The target is an archaeal type II toxin-antitoxin system toxin of the RelE/ParE family.

Target sequence: MPYEIIIPEKIQRIIDKKCDNHLKKRLYTKLLKLENAPQSYAKPLRVPLAGIWEIYFEKRWRVLFEINENEKMIIIVGFKHKDEMA

Starting nanobody, numbered sequentially along the chain: QVQLQESGGGLVQAGGSLRLSCAASGRTSSIYGMGWFRQAPGKEREFVATIILSVGFTYYTDSVKGRFTISRDNAKNTVYLQMNSLKPDDTAVYYCAAETDTVHLTRNPRRWDYWGQGTQVTVSS

Structure prediction before any mutation:
Amino acid sequence: MPYEIIIPEKIQRIIDKKCDNHLKKRLYTKLLKLENAPQSYAKPLRVPLAGIWEIYFEKRWRVLFEINENEKMIIIVGFKHKDEMA
Amino acid sequence: QVQLQESGGGLVQAGGSLRLSCAASGRTSSIYGMGWFRQAPGKEREFVATIILSVGFTYYTDSVKGRFTISRDNAKNTVYLQMNSLKPDDTAVYYCAAETDTVHLTRNPRRWDYWGQGTQVTVSS
């Protein structure tokens, strides 16, 4: 069963502000690749961000998410420029 | 409240085409996505296609890729499902669905807030 990908309203507002429609389509295409094997495509982050996963998007963006294995959900928790990652 | 009304179902021979329509009414400004599901007798309702209305992003279940196309007319609050190269296995009641509030990239019917009454599509061999 594929994972569902949830983009909370707070995160969607950030995406809407930073991405035009062309870039959003590419973002959604990238996110759909997570639905079958999220851990195959993503890097786990270290403490203090343990439990958060990361994928790259368009070189300069990082998409951060949590995985809820019980509900088979991927919950997007961040959309950040690479320079915001410190 | 959102109401959805499907139309365009019917009987068609294998290899034929049909175009389904789904008109939305009510609080349509809250709709982020619309999509199609189908249910054959004795089977669970399954995902067919979706479109995110603001950007026109579409995705499909694998069995219909290349044969079905979902499209939108935002001015009429209507989505369409063009079904080409129909097969007997496509026989089902087709349901229009709408999601509000939050974008979900999901194939799960439980995440869709509003549903139409369904339209029967029957594909004869």

All structures and effects here come from a prediction model rather than from measurement, so real binding may differ.

The first design pairs Thr102Arg with Val103Ile in CDR3. Thr102 only grazes target Ile7 and Pro8, while Val103 makes a backbone-to-backbone hydrogen bond with Ile7 and rests against Ile7 and Gln12. The pair is predicted to be neutral, so the starting sequence remains the baseline. Arg102 lies against target Ile6, and Ile103 keeps the valine's contacts, as you might expect from a similar branched side chain.

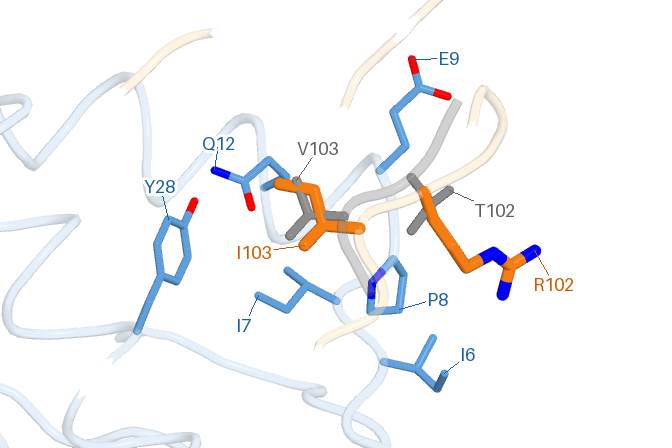
Thr102Arg and Val103Ile near target Ile6, Ile7, Pro8 and Gln12, with old side chains in gray, new ones in orange and target residues in blue. In every panel, a dashed line is a polar contact in that particular model; only those that persist from model to model count as bonds in the text.

Next, Val103Leu on its own replaces that same valine beside target Ile7 and Gln12. The prediction is again neutral, and the swap is not kept. Leu103 holds on to Ile7 and trades Gln12 for Tyr28. The hydrogen bond here belongs to the main chain, which probably explains why related aliphatic residues can stand in for one another.

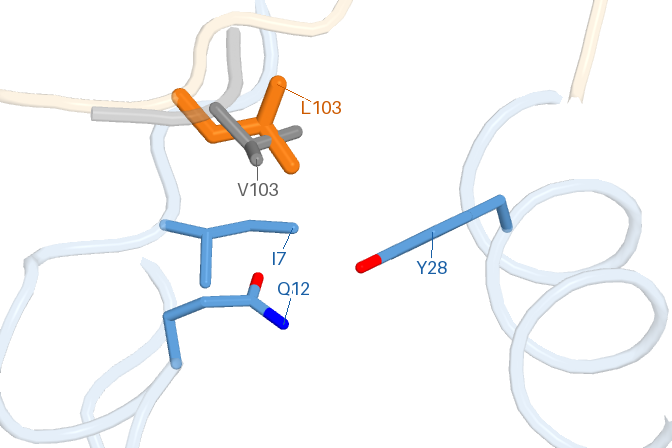
Val103Leu with target Ile7, Gln12 and Tyr28.

Another design combines Phe57Ile in CDR2 with Asn108Met in CDR3. Phe57 lies across a target helix, covering Lys25, Tyr28, Thr29 and Leu32, and Asn108 hydrogen bonds to target Glu4. This combination is predicted to be strongly deleterious and is dropped. Ile57 reaches only Lys25 and Tyr28, Met108 hardly meets Glu4, and the hydrogen bonds from binder Val55 and Thr106 disappear too. Either the smaller hydrophobic surface or the missing polar partner for Glu4 could be responsible.

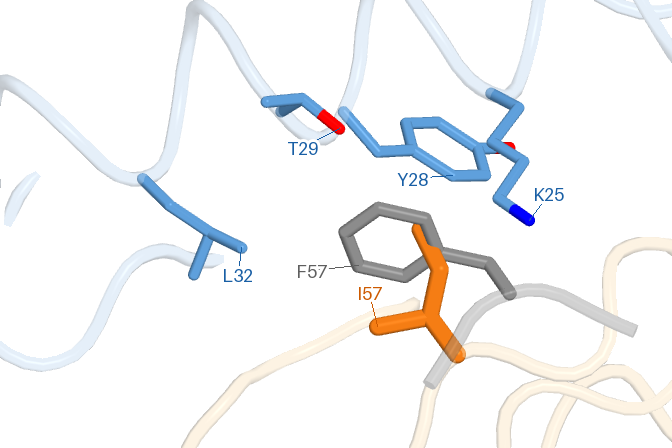
Phe57Ile with target Lys25, Tyr28, Thr29 and Leu32.

Ser54Ala and Phe57Arg both fall in CDR2, where the serine just brushes target Asn21 and the phenylalanine covers the helix from Lys25 to Leu32. The model predicts a strongly deleterious effect, so the baseline stands. The binder shifts on the target: Arg57 forms a salt bridge with Glu35 and Ala54 meets Tyr28, but binder Ile52 leaves Tyr28 and Val55 leaves Asn21 and Lys24. A flexible, charged side chain is probably a poor substitute for a ring on this patch, though the alanine may contribute.

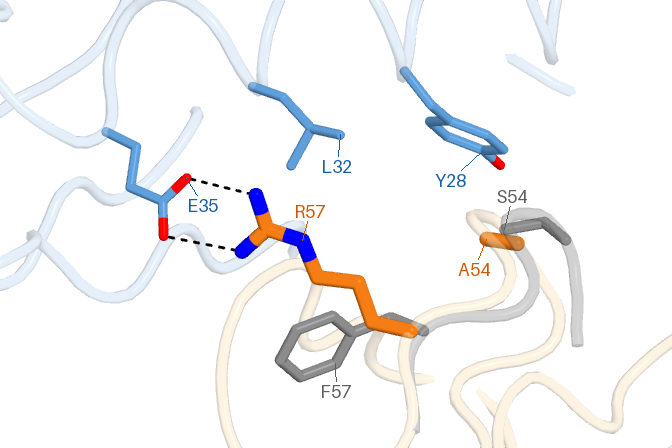
Phe57Arg and Ser54Ala with target Tyr28, Leu32 and Glu35, the two designs superimposed.

Then come Ser54Glu and Arg111Lys. Ser54 sits at the fringe near target Asn21, and Arg111 in CDR3 forms a salt bridge with target Glu4. Together they are predicted to be neutral, and neither is retained. Lys111 preserves the charge and the salt bridge, and Glu54 gains a backbone-mediated hydrogen bond to Asn21. The hydrogen bonds from binder Val55 to Lys25 and Thr106 to Glu4 are lost, so gains and losses may cancel.

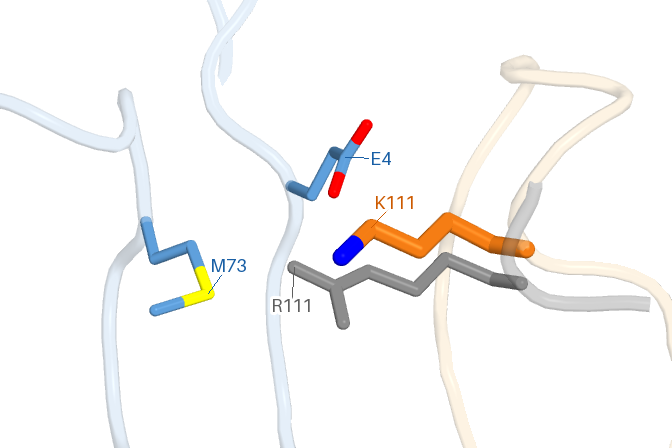
Arg111Lys with target Glu4 and Met73.

His104Arg changes a CDR3 residue that rests on Ile6, in a strand of the target. This swap is predicted to be beneficial and becomes the baseline. Arg104 still sits on Ile6 with no new partner, so the contacts don't explain the gain. Its longer side chain may simply cover the isoleucine better.

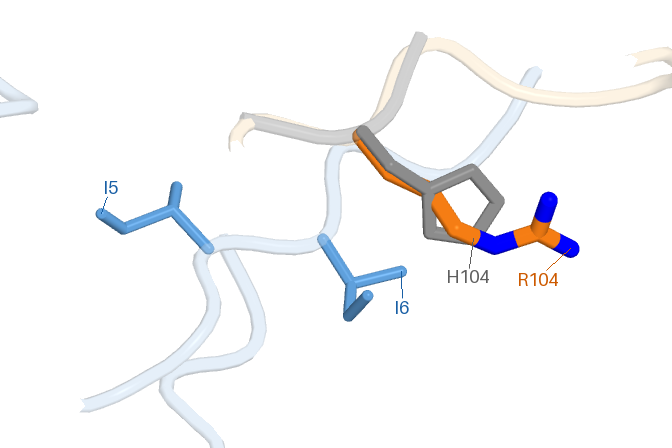
His104Arg with target Ile5 and Ile6.

One position along is Leu105Asp. Leu105 pairs its backbone with target Ile5 and tucks its side chain among Ile5, Tyr28, Leu31 and Leu32, where the strand meets the helix. The predicted effect is strongly deleterious, and leucine stays. The model can no longer place the binder with any confidence, so there are no reliable new contacts to describe. Burying a carboxylate among hydrophobic residues costs it its surrounding water with little in return, which is the likely problem.

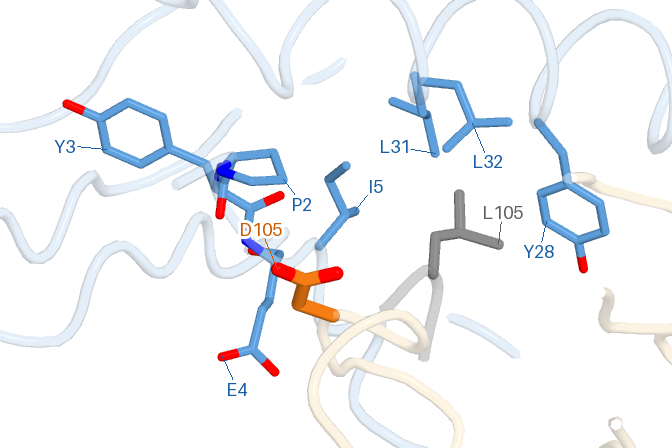
Leu105Asp with target Ile5, Tyr28, Leu31 and Leu32, the two designs superimposed.

The following design brings back Val103Leu, now with Thr100Val. Thr100 in CDR3 has no consistent contact with the target, and Val103 still lies against target Ile7 and Gln12. The pair is predicted to be beneficial, and both swaps join Arg104 in the baseline. Leu103 keeps the backbone bond and packing with Ile7, while Val100 also stays clear of the target. Since Val103Leu alone was neutral, Val100 may help by shaping the loop, but Arg104 has arrived in the meantime, so the credit is uncertain.

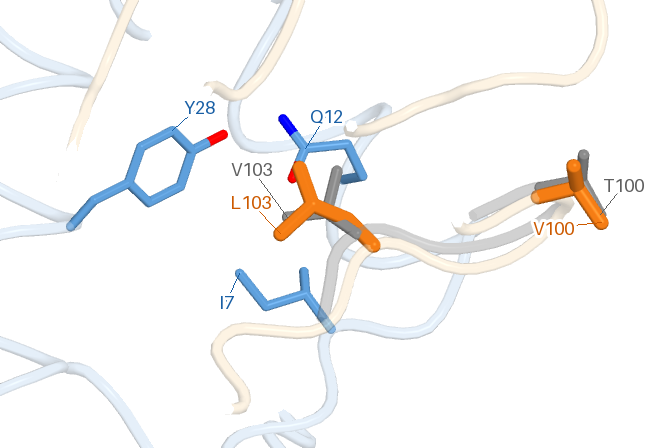
Val103Leu and Thr100Val with target Ile7, Gln12 and Tyr28.

Thr106Leu and Arg111Ser alter the CDR3 residues around target Glu4. Thr106 hydrogen bonds to that glutamate, and Arg111 now forms salt bridges with both Glu4 and target Glu71. This design is predicted to be strongly deleterious and is discarded. Leu106 touches Glu4 but cannot hydrogen bond through its side chain, and Ser111 offers only a hydrogen bond to Glu4 in place of the salt bridges. The acid probably ends up in less favorable surroundings, though this design alone can't say which swap matters more.

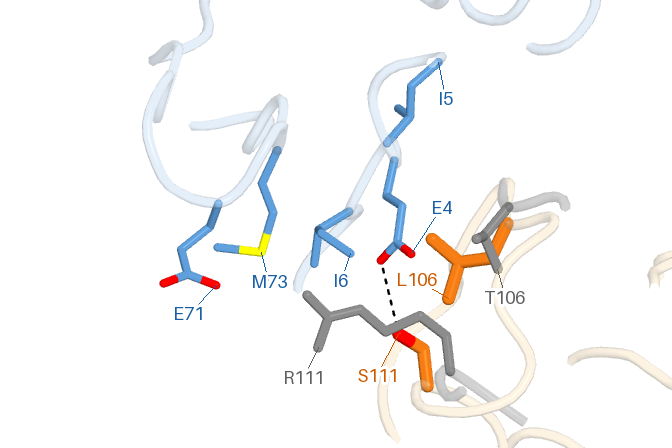
Thr106Leu and Arg111Ser with target Glu4, Ile6, Glu71 and Met73.

Arg104Trp revisits the residue lying on target Ile6. It comes out neutral in the prediction, so arginine stays. Trp104 spreads over target Glu4, Ile6 and Met73, and binder Arg110 picks up a salt bridge to Glu4, yet the extra contacts bring no net gain. Because an uncharged indole does about as well as arginine, size may matter more than charge here.

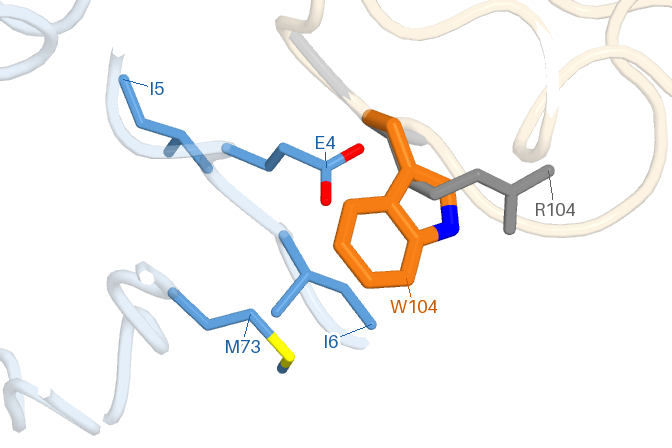
Arg104Trp with target Glu4, Ile5, Ile6 and Met73.

Ile52Leu and Arg107Lys are tried together. Ile52 in CDR2 leans on target Tyr28, and Arg107 in CDR3 forms a salt bridge with target Glu35. The predicted result is neutral, leaving the baseline unchanged. Leu52 and Lys107 each keep the same partner, although binder Val55 loses its hydrogen bond to Lys25. These sites seem to care more about the class of side chain than its exact shape.

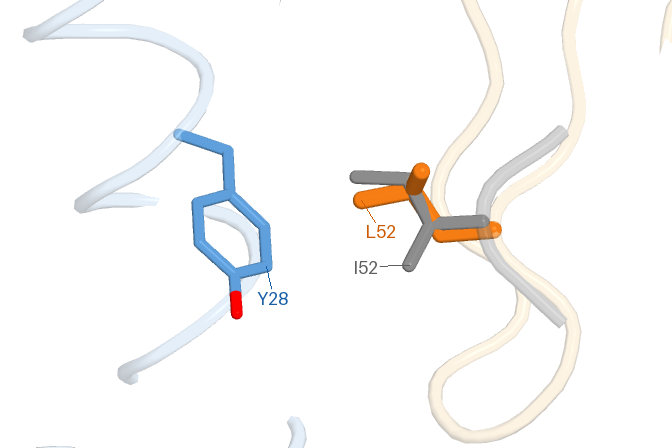
Ile52Leu with target Tyr28.

Now Tyr32Lys in CDR1 is paired with Arg111Ser. Binder Tyr32 only skims target Glu9, while Arg111 bridges to target Glu4 and Glu71. The model predicts this pair to be beneficial, and it becomes the new baseline. Ser111 hydrogen bonds to Glu4, binder Leu103 gains contact with Tyr28, and Lys32 has no consistent partner. Long-range attraction between the lysine and Glu9 is conceivable, but neither swap is tested alone. The salt bridges at 111 do appear dispensable, which makes Thr106Leu the likelier cause of the earlier setback. Losing the threonine's hydrogen bond was tolerated in the Ser54Glu design, so leucine's bulk may be part of the trouble.

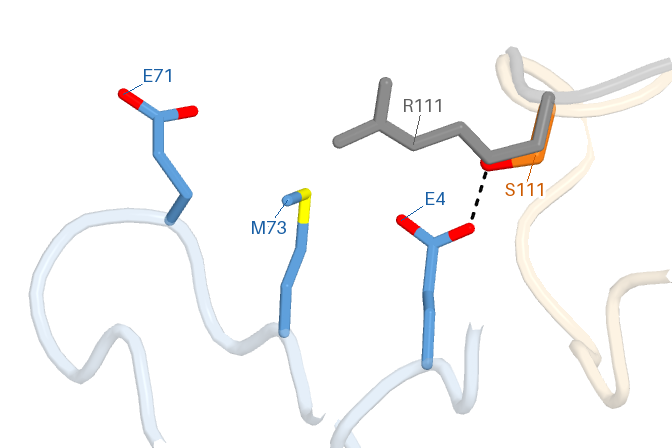
Arg111Ser with target Glu4, Glu71 and Met73.

Back in CDR2, a design combines Gly56Ser and Phe57His. Gly56 makes only glancing contact with target Lys25, and Phe57 spans Lys25, Tyr28, Thr29 and Leu32. A strongly deleterious effect is predicted, and both swaps are dropped. His57 keeps Lys25 and Tyr28 and hydrogen bonds to Thr29, but misses Leu32, while Ser56 has no lasting contact. The smaller, more polar ring probably covers the helix less well, and replacing glycine could also strain the loop.

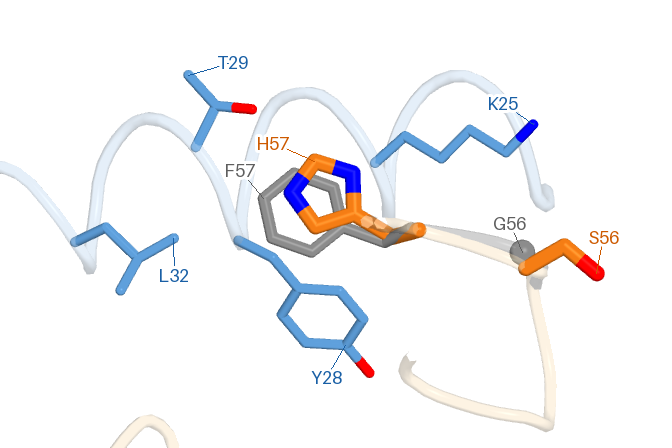
Phe57His and Gly56Ser with target Lys25, Tyr28, Thr29 and Leu32.

Thr102Arg returns as a single swap, replacing a threonine that lightly touches the target from Ile6 to Glu9. It is predicted to be deleterious, though less severely, and is not kept. Arg102 settles on Ile6 as it did in the neutral first design, so its contacts don't account for the difference. One possibility is that it now crowds or repels binder Arg104, which rests on the same isoleucine.

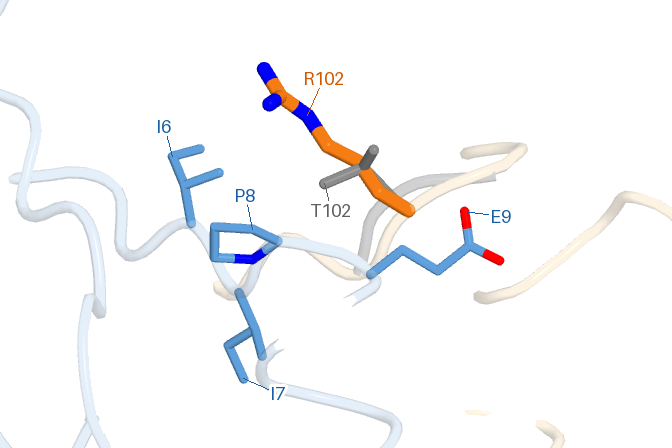
Thr102Arg with target Ile6, Ile7, Pro8 and Glu9.

Asp101Asn changes a CDR3 residue whose negative charge sits close to that of target Glu9. The swap is predicted to be neutral and is not adopted. Asn101 removes the like-charge pairing but scarcely touches Glu9. Any repulsion was probably weak, as it often is where water can screen the charges.

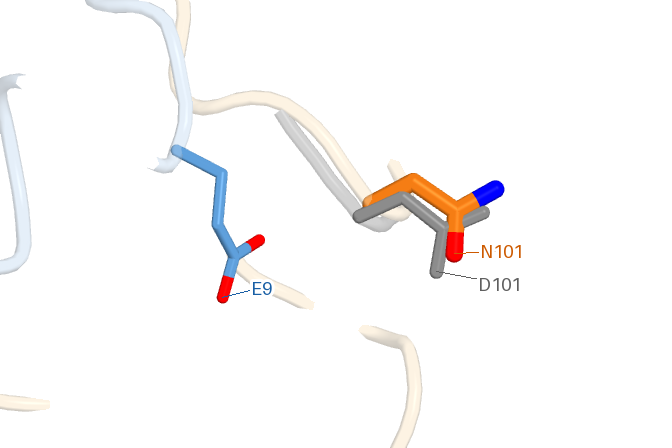
Asp101Asn with target Glu9.

Asp101His replaces the same aspartate beside target Glu9. Here too the prediction is neutral, and the baseline holds. His101 only brushes Glu9, and binder Asn108 loses its hydrogen bond to Glu4. With neither replacement helping, this charge pair looks like a minor part of the interface.

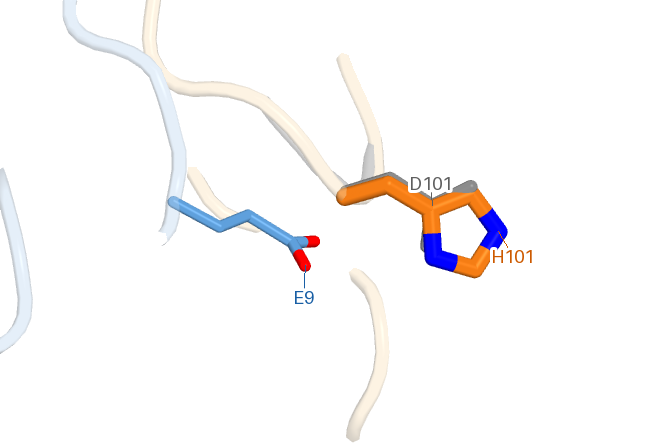
Asp101His with target Glu9.

The best design overall carries Tyr32Lys, Thr100Val, Val103Leu, His104Arg and Arg111Ser. It is predicted to be a large improvement on the start, and its interface is modelled with confidence.

Final sequence: QVQLQESGGGLVQAGGSLRLSCAASGRTSSIKGMGWFRQAPGKEREFVATIILSVGFTYYTDSVKGRFTISRDNAKNTVYLQMNSLKPDDTAVYYCAAEVDTLRLTRNPRSWDYWGQGTQVTVSS

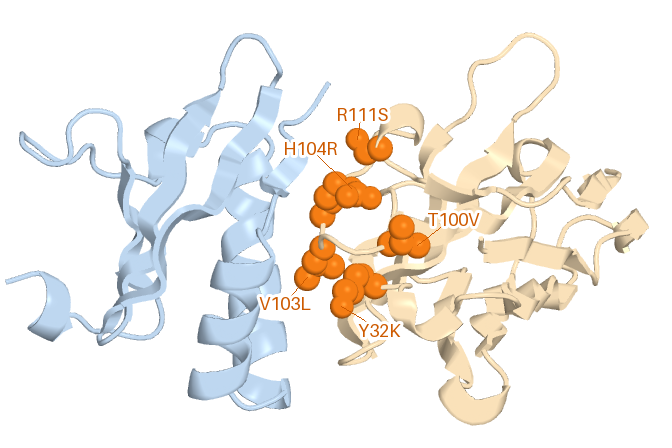
The final complex, with the target in pale blue, the binder in pale orange and the side chains that differ from the start as orange spheres.

For this target, the predictions favor a CDR3 that pairs its backbone with target Ile5 and Ile7 through binder positions 105 and 103, and buries a hydrophobic side chain, here Leu105, against Ile5, Tyr28, Leu31 and Leu32. Position 103 takes an aliphatic residue, and 104 prefers a large one, arginine or tryptophan, over target Ile6. CDR2 should cover the helix around target Tyr28 with aliphatic residues at 52 and 55 and a phenylalanine at 57. Every design replacing that phenylalanine loses its contact with Leu32 and fares much worse, although each also carries a second swap.

Around that core, the predictions favor small polar side chains at 106 and 108 facing target Glu4, and a positive one at 107 for target Glu35, while serine can be enough at 111. Lys32 and Val100 belong to the best design but have no clear contact role. The things to avoid are an acid at 105, smaller or more polar residues at 57, arginine at 102 alongside Arg104, and probably bulky hydrophobic residues at 106 or 108.